# A nanobody against an ArsR-family regulator from Listeria grayi

The target was a transcriptional regulator of the ArsR family from Listeria grayi, and the sequence used may represent just one domain of the protein.

Target sequence: MDNLSALSKKRLLTFFQALADPIRLDIFLCLLEEKQRRVTENKYHISKSTLSHHIKVLKNAKLIAVQKEGTTHIYSIHPDFKANRELLFTVLKGREETLYEE

The site was largely helical. One stretch of the target supplied L29, L32 and E33, followed by the loop residues E34 and K35. Another, running from K82 to Y100, mixed hydrophobic side chains such as L88, F89, L92 and L99 with charged ones such as R85, K93, R95 and E96.

The binder was a nanobody of 118 residues, numbered sequentially along the chain rather than by an antibody scheme.

Starting design: QVQLVETGGGLVQAGGSLRLSCATSGFDFYFYLLGWYRQAPGKERELVASILGDGSTKYADSVKGRFTISRDNAKNTISLEMNSLKPDDTAVYYCNIRSLAHPGTQNWGQGTQVTVSS

Predicted complex (target, then binder):
């Protein structure tokens, strides 16, 4: 995937729309920290079909990748997005000052 | 779970130097605020220096110009080079990692004692 700052307006909207949901945002942030490789509906108190929808939206936006290992799905940040992490870092950097106040 | 191990503390004469190191257990620093804090007896823990994933840094006024924070992403280490040490720098120094993505998530090392004699 090209540098996010160089993406067309349409591609950029696709990224933001995919993350404009509390559950999808949390899934993405948890994977970004590499703290989990599985995602289950139980964590979010939603149906399996609702989780599948969220995963499909993230996958279609090329924010996450899915790999099947036996009967288990393993999730990770999409390799192309990992190379373009700087935009998300810039947004999250805005939280820096709140961390010091704790 | 991230494991943090500080090394490099000890006893040093005023005007001397020490280099603290913090080994981490193999995670990507990029979305974290990495820092050194210190706590002297009877005082609150205070920020000494911090570094972000883009390399930007911050320093407490009391150490600016004397201390340098750095990181080595390949070795998963954070370092604090301390020069021109003063007795007031005597404290336990802690390595800290805080998540930008999940602000309530942070990890502390066990601490390493730095003692500066006059």
């Amino acid at each position: 995937m090209d540098n996010l700052s160089a993406l067309s307006k349409k591609r950029l909207l696709t990224f933001f729309q995919a993350l404009a949901d509390p559950i999808r945002l949390d899934i993405f942030l948890c994977l970004l920290e590499e703290k989990q490789r599985r995602v289950t509906e139980n964590k979010y108190h939603i149906s399996k079909s609702t989780l599948s929808h969220h995963i499909k939206v993230l996958k279609n936006a090329k924010l996450i990748a899915v790999q099947k290992e036996g009967t288990t799905h393993i999730y990770s940040i999409h390799p192309d997005f990992k190379a373009n992490r700087e935009l998300l870092f810039t947004v999250l950097k805005g939280r820096e000052e709140t961390l010091y106040e704790e | 779970q991230v494991q943090l191990v500080e090394t490099g503390g000890g006893l040093v004469q005023a005007g001397g130097s020490l280099r603290l190191s913090c080994a981490t257990s193999g995670f990507d620093f990029y979305f974290y605020l990495l820092g050194w804090y210190r706590q002297a007896p009877g005082k609150e823990r205070e920020l000494v220096a911090s570094i972000l994933g883009d390399g930007s840094t911050k320093y407490a006024d009391s150490v600016k110009g004397r201390f340098t924070i750095s990181r080595d992403n390949a070795k998963n280490t954070i370092s604090l080079e301390m020069n021109s040490l003063k007795p007031d720098d005597t404290a336990v120094y802690y390595c800290n990692i805080r998540s930008l993505a999940h602000p309530g998530t942070q990890n502390w090392g066990q601490g390493t004692q730095v003692t500066v004699s006059s």

Initially, the binder's CDR1 lay against target residues including L32, R85 and F89, its CDR2 reached K93 and E96, and its CDR3 extended from L29 and E33 to L99. Each step introduced substitutions into the working design, meaning the best one so far, and was judged against it. All structures and binding outcomes were computational predictions, and none was measured experimentally.

## Step 1: L33Y and L100E

Together, L33Y in CDR1 and L100E in CDR3 were expected to hurt binding severely. The binder's L33 had rested against target E96, L99 and Y100. Its L100 had lain on target F89 and L92, with a backbone hydrogen bond to R95. The variant could not be placed reliably on the target. Glutamate on a hydrophobic surface would lose water without gaining a charged partner, a plausible cause, although the bulkier tyrosine may also have contributed. The starting sequence remained the working design.

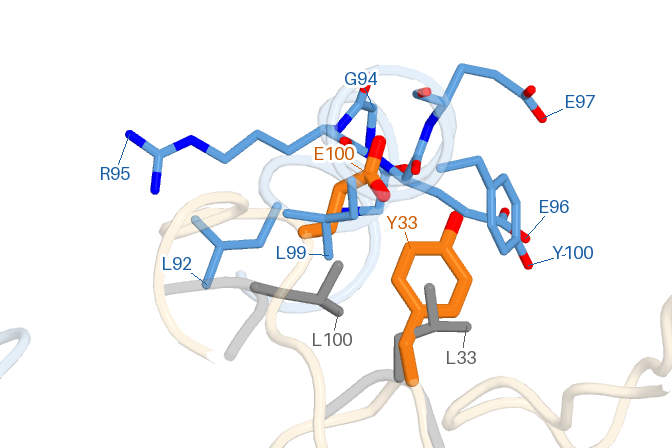
L100E and L33Y, laid onto the earlier pose near target L92, R95, E96, L99 and Y100, with old side chains gray, new ones orange and target residues blue. Dashes in these pictures mark polar contacts in a single prediction; the text follows the consensus of the predictions, so the two can differ.

## Step 2: F27L

F27L in CDR1 was expected to help, and it was carried forward. The phenylalanine had made no consistent contact, and the leucine only grazed target E33, E34 and K35. The gains appeared around it. The backbones of binder G26 and D28 formed hydrogen bonds with the backbones of target K35 and E33, respectively, and framework residue N73 gained a backbone hydrogen bond to K35. The smaller side chain may have let CDR1 settle alongside the target's loop, improving the interface while contributing little surface of its own.

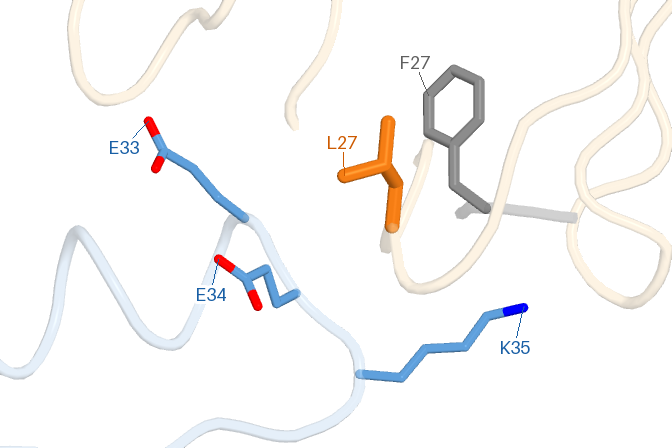
F27L beside target E33, E34 and K35.

## Step 3: F31Y and H102F

A large loss was expected from F31Y in CDR1 combined with H102F in CDR3, and the pair was discarded. Binder F31 had nestled among target L32, R85, L88, F89 and L92. Binder H102 had lain against target L29, C30 and E33 while hydrogen bonding to D26 and E33. No dependable model of the new complex emerged. One substitution added a hydroxyl in mostly hydrophobic surroundings, and the other removed ring nitrogens beside acidic partners, so either could have been responsible.

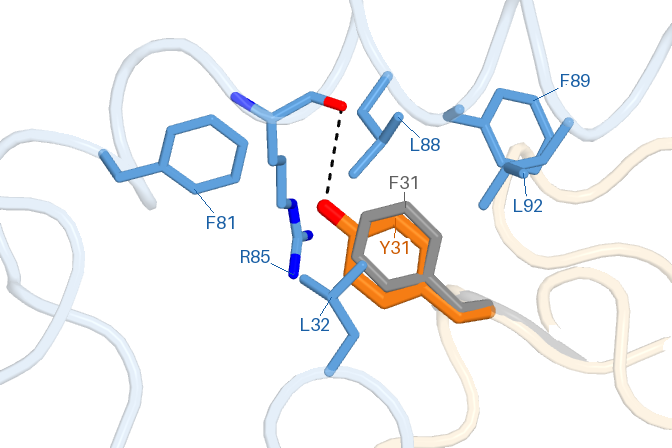
F31Y among target L32, F81, R85, L88, F89 and L92.

## Step 4: D28E

Although it preserved the charge, D28E in CDR1 was expected to hurt. The aspartate had combined a salt bridge to target R85 with a backbone hydrogen bond to target E33. Glutamate made neither, instead pairing with target K82 and leaning on K35, and binder N73 lost its bond to K35. The extra methylene apparently carried the charge to another partner at the expense of the backbone pairing. The working design kept D28.

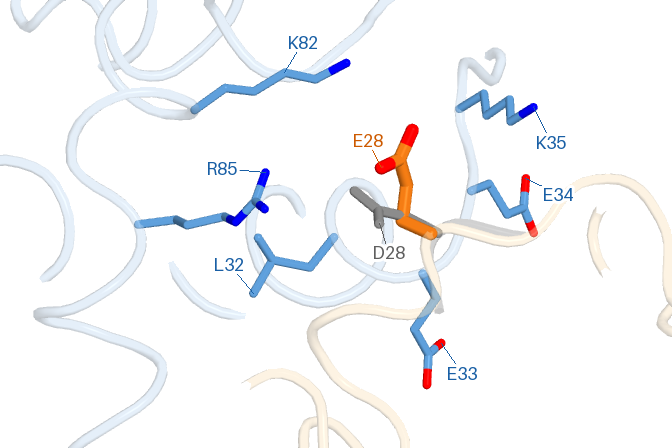
D28E with target E33, K35, K82 and R85.

## Step 5: D28L and F31V

The CDR1 substitutions D28L and F31V were expected to hurt badly and were not retained. The modeling found no convincing arrangement for the complex. Leucine could not reproduce the binder's salt bridge to target R85, and valine was probably too short to fill the space that phenylalanine had occupied among target L32, F89 and L92. Their separate costs could not be distinguished.

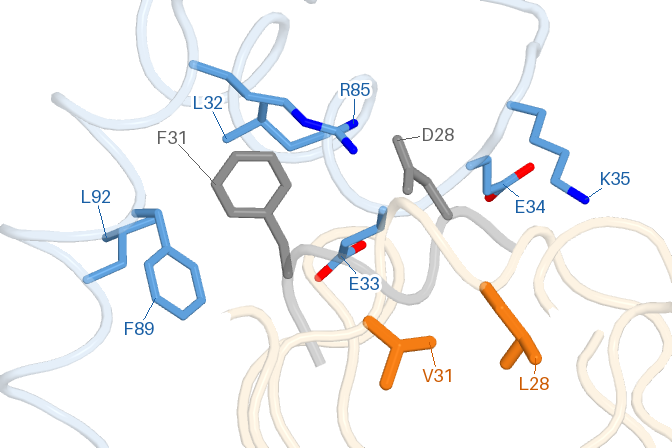
F31V and D28L, laid onto the earlier pose near target L32, E33, R85, F89 and L92.

## Step 6: D28T and A101S

Pairing D28T in CDR1 with A101S in CDR3 was also expected to do great harm, leaving the working design unchanged. The variant's position on the target was uncertain. Threonine removed the charge facing target R85. Serine added a hydroxyl where binder A101 had touched target L29 and E33, with its backbone bonded to R95. Both changes offered possible explanations, but neither was tested alone.

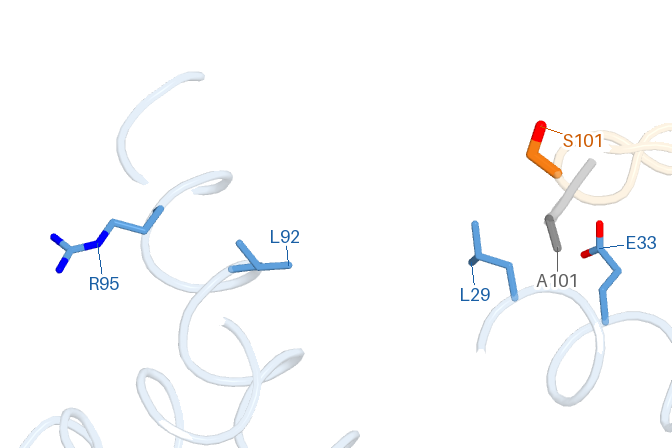
A101S near target L29, E33, L92 and R95.

## Step 7: A101D

A101D alone was expected to hurt severely and was rejected. Where alanine had fitted against target L29 and E33, aspartate yielded no trustworthy binding geometry. A carboxylate here would face a hydrophobic leucine and a like-charged glutamate. The nearby target R95 apparently offered too little compensation, suggesting that this CDR3 position suited a nonpolar side chain.

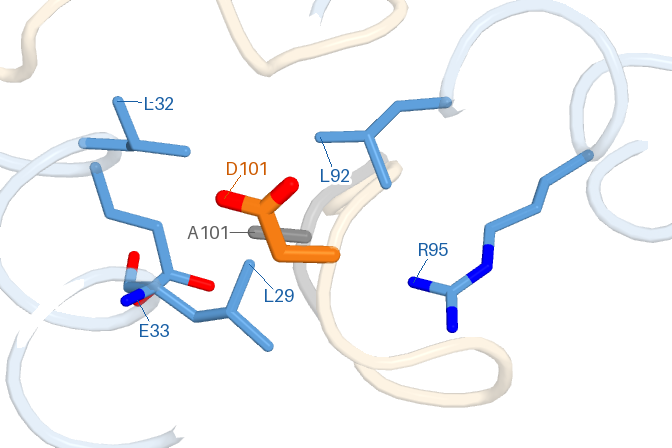
A101D, laid onto the earlier pose beside target L29, L32, E33, L92 and R95.

## Step 8: L33H and A101I

L33H in CDR1 and A101I in CDR3 were jointly expected to help, and both entered the working design. Isoleucine preserved alanine's contacts, including the backbone bond to target R95, and also reached target L32. Histidine gave up the leucine's packing against target L99 and Y100 and only brushed E96.

Elsewhere, binder R98 formed a salt bridge with target E96, binder L27 gained a backbone hydrogen bond to target K35, and binder D28 settled against target E34. Binder L47 and S50 lost their hold on target Y100. Fuller hydrophobic packing at position 101 was a reasonable explanation for the gain, but the paired change left the credit unresolved.

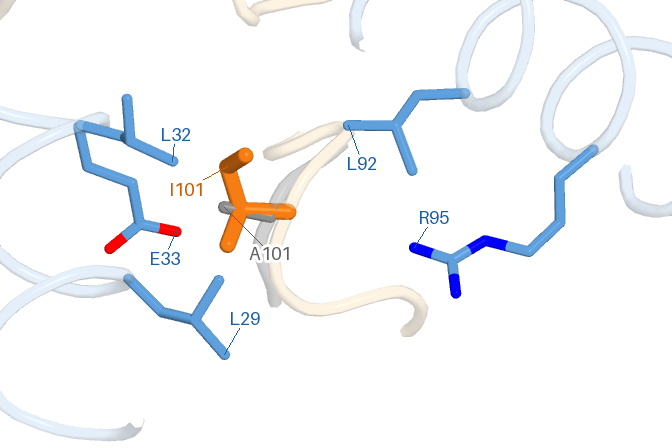
A101I with target L29, L32, E33, L92 and R95.

## Step 9: L52Y and P103M

The combination of L52Y in CDR2 and P103M in CDR3 was expected to help and was adopted. Binder L52 had touched only target K93, whereas tyrosine spread across F89, K93 and E96 and hydrogen bonded to E96. Methionine retained proline's contacts with target R95 and L99 and added L92 and E96.

Binder H33 now packed against and hydrogen bonded to target E96, and binder S56 bonded to target K93. In exchange, binder L100 and I101 lost their backbone bonds to target R95, as did binder G104 to target Y100. Broader coverage of the helix seemed to outweigh those losses, though neither substitution was assessed separately.

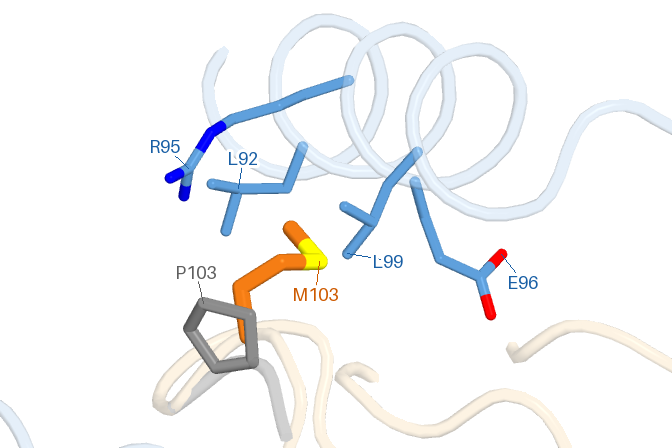
P103M against target L92, R95, E96 and L99.

## Step 10: S56R and L100H

S56R in CDR2 with L100H in CDR3 was expected to hurt greatly, so both were dropped. Binder S56 had hydrogen bonded to target K93, and binder L100 had packed against target F89, L92 and E96. The variant had no well-defined placement. Arginine may have been repelled by the lysine, while histidine, like glutamate earlier, put polar atoms at position 100 against a largely nonpolar patch.

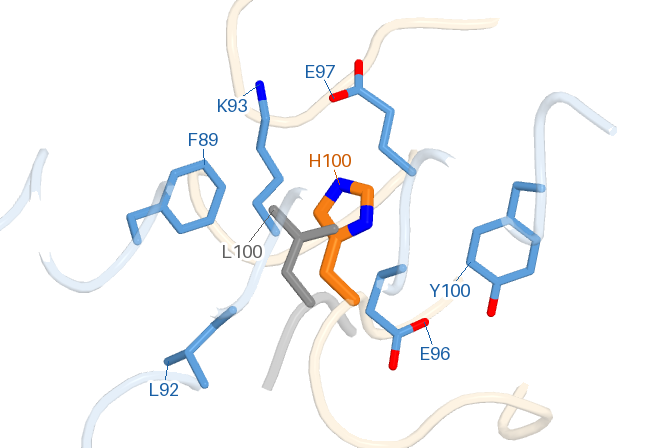
L100H near target F89, L92, K93 and E96.

## Step 11: G26I

G26I in CDR1 was expected to carry a heavy penalty and was set aside. Glycine had paired backbone to backbone with target K35, but isoleucine made no lasting contact. Binder D28 also lost its backbone bond to target E33 and its packing on E34, and binder N73 lost its bond to K35. Glycine permits backbone conformations that a branched residue resists, and the pairing between these loops may have depended on that freedom.

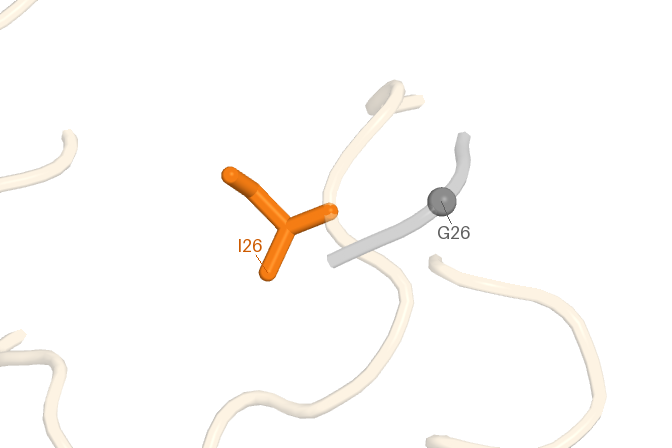
G26I, with the earlier binder laid onto the new pose and no target residue near enough to be drawn.

## Step 12: H102T

Shortening the CDR3 side chain with H102T was expected to hurt. Histidine had packed against target L29 and E33 and hydrogen bonded to E33, while threonine scarcely reached E33. Binder D54 lost its salt bridge to target K93, and binder M103 exchanged target L92 for packing and a backbone bond with Y100. Binder R98 gained contact with target E96. Threonine was polar but probably too short to anchor the loop, and H102 stayed.

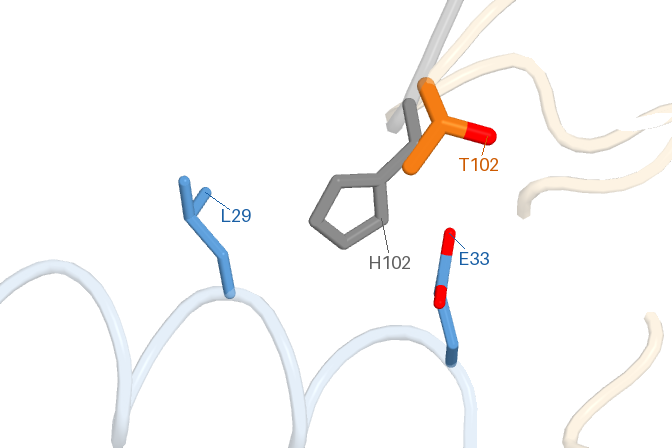
H102T beside target L29 and E33.

## Step 13: D28N

For D28N in CDR1, the expected harm was large. Asparagine kept the backbone pairing with target E33 and added a hydrogen bond to the backbone of L32, but lost the R85 salt bridge and the packing on E34 and K35. Binder L100 regained its backbone bond to target R95, while binder M103 slipped off target L92. Asparagine had aspartate's size and glutamate had its charge, yet neither replaced it, which suggested that both properties mattered. D28 was retained.

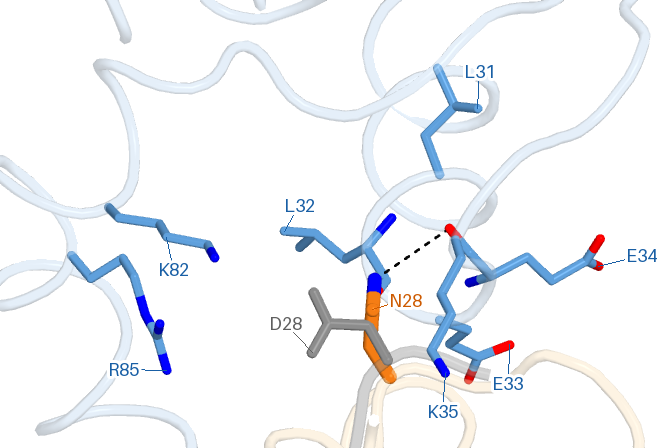
D28N with target L32, E33, E34, K35 and R85.

## Step 14: H102Y

H102Y in CDR3 was expected to hurt sharply and was not kept. Tyrosine still lay against target L29 but lost histidine's packing and hydrogen bond with E33. Taken with the threonine result and the earlier pair containing phenylalanine, this implied that neither polarity nor an aromatic ring was sufficient. Histidine seemed to hold a hydrogen bond donor at the distance the target's glutamate required.

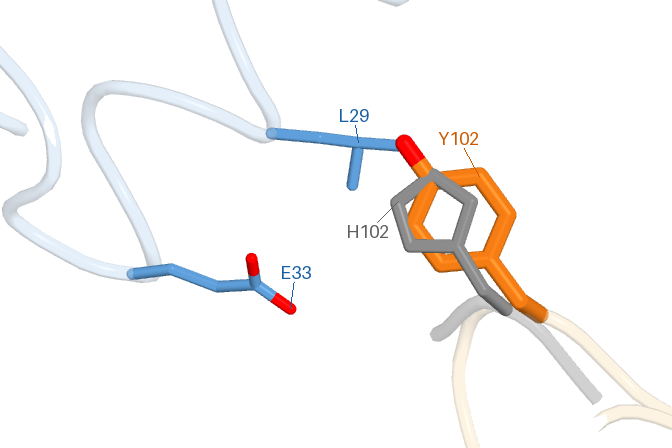
H102Y next to target L29 and E33.

## Step 15: F31Y and M103L

F31Y in CDR1, this time with M103L in CDR3, was expected to hurt, and the working design stood. Tyrosine preserved all of phenylalanine's packing partners and added a hydrogen bond to the backbone of target R85. Leucine kept target R95 and E96 but lost L92 and L99. The shorter reach at position 103 was the more visible defect, although a cost of burying the tyrosine hydroxyl could not be excluded.

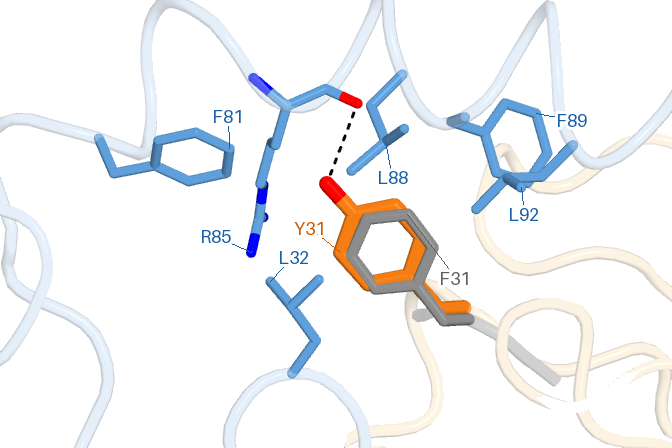
F31Y surrounded by target L32, F81, R85, L88, F89 and L92.

## Step 16: R98S

R98S in CDR3 was expected to hurt severely and was discarded. The arginine had packed against target Y100, and with serine the complex could no longer be modeled with confidence. That contact hardly explained so large an effect. Arginine may also have supported the loop's shape or offset the charge of nearby target E96.

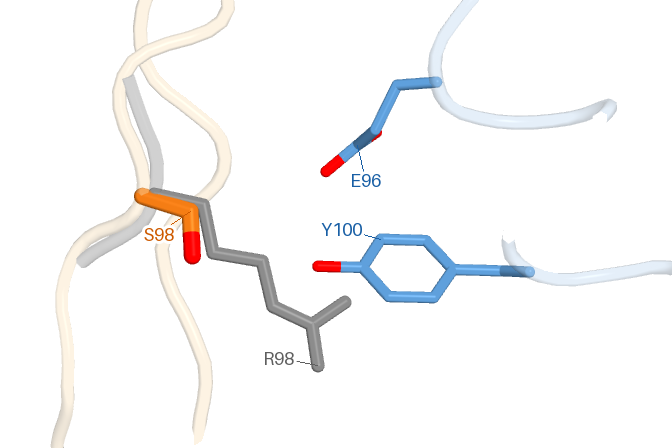
R98S near target E96 and Y100.

## The resulting design and the target's preferences

The best design overall came from step 9 and carried F27L, L33H, L52Y, A101I and P103M. It was expected to bind far better than the starting design, and its interface was predicted with confidence.

Final design: QVQLVETGGGLVQAGGSLRLSCATSGLDFYFYHLGWYRQAPGKERELVASIYGDGSTKYADSVKGRFTISRDNAKNTISLEMNSLKPDDTAVYYCNIRSLIHMGTQNWGQGTQVTVSS

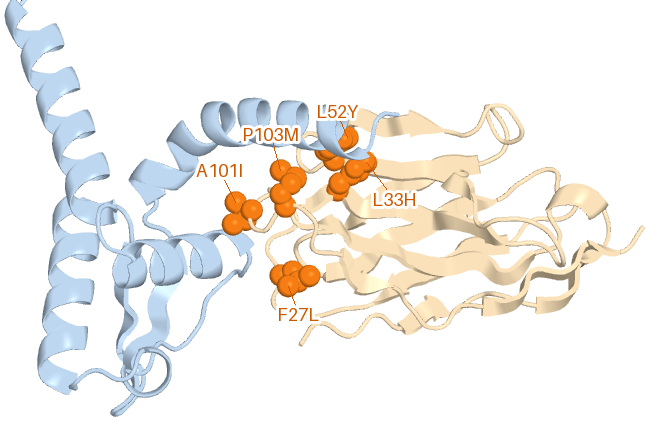
The final complex, with the target pale blue, the binder pale orange and side chains that differ from the start shown as orange spheres.

The predictions favored a hydrophobic center, with binder F31 and L100 covering target F89 and L92, binder I101 reaching target L29 and L32, and the long side chain of binder M103 spanning target L92 to L99. Alongside it, binder Y52 and H33 offered hydrogen bonds to target E96, and binder D54 and S56 met target K93. Support for these choices came from modeled contacts and mostly paired substitutions.

Single substitutions gave firmer guidance. The predictions favored glycine at binder position 26 and leucine over phenylalanine at 27, apparently to permit backbone pairing with the target's loop. They also favored aspartate at 28 facing target R85, histidine at 102 facing target E33, and arginine over serine at 98. They argued against an acid at binder position 101 and, less directly, against polar residues at 100. Even conservative replacements were disfavored where they disturbed the charge or reach of the polar anchors at 28 and 102.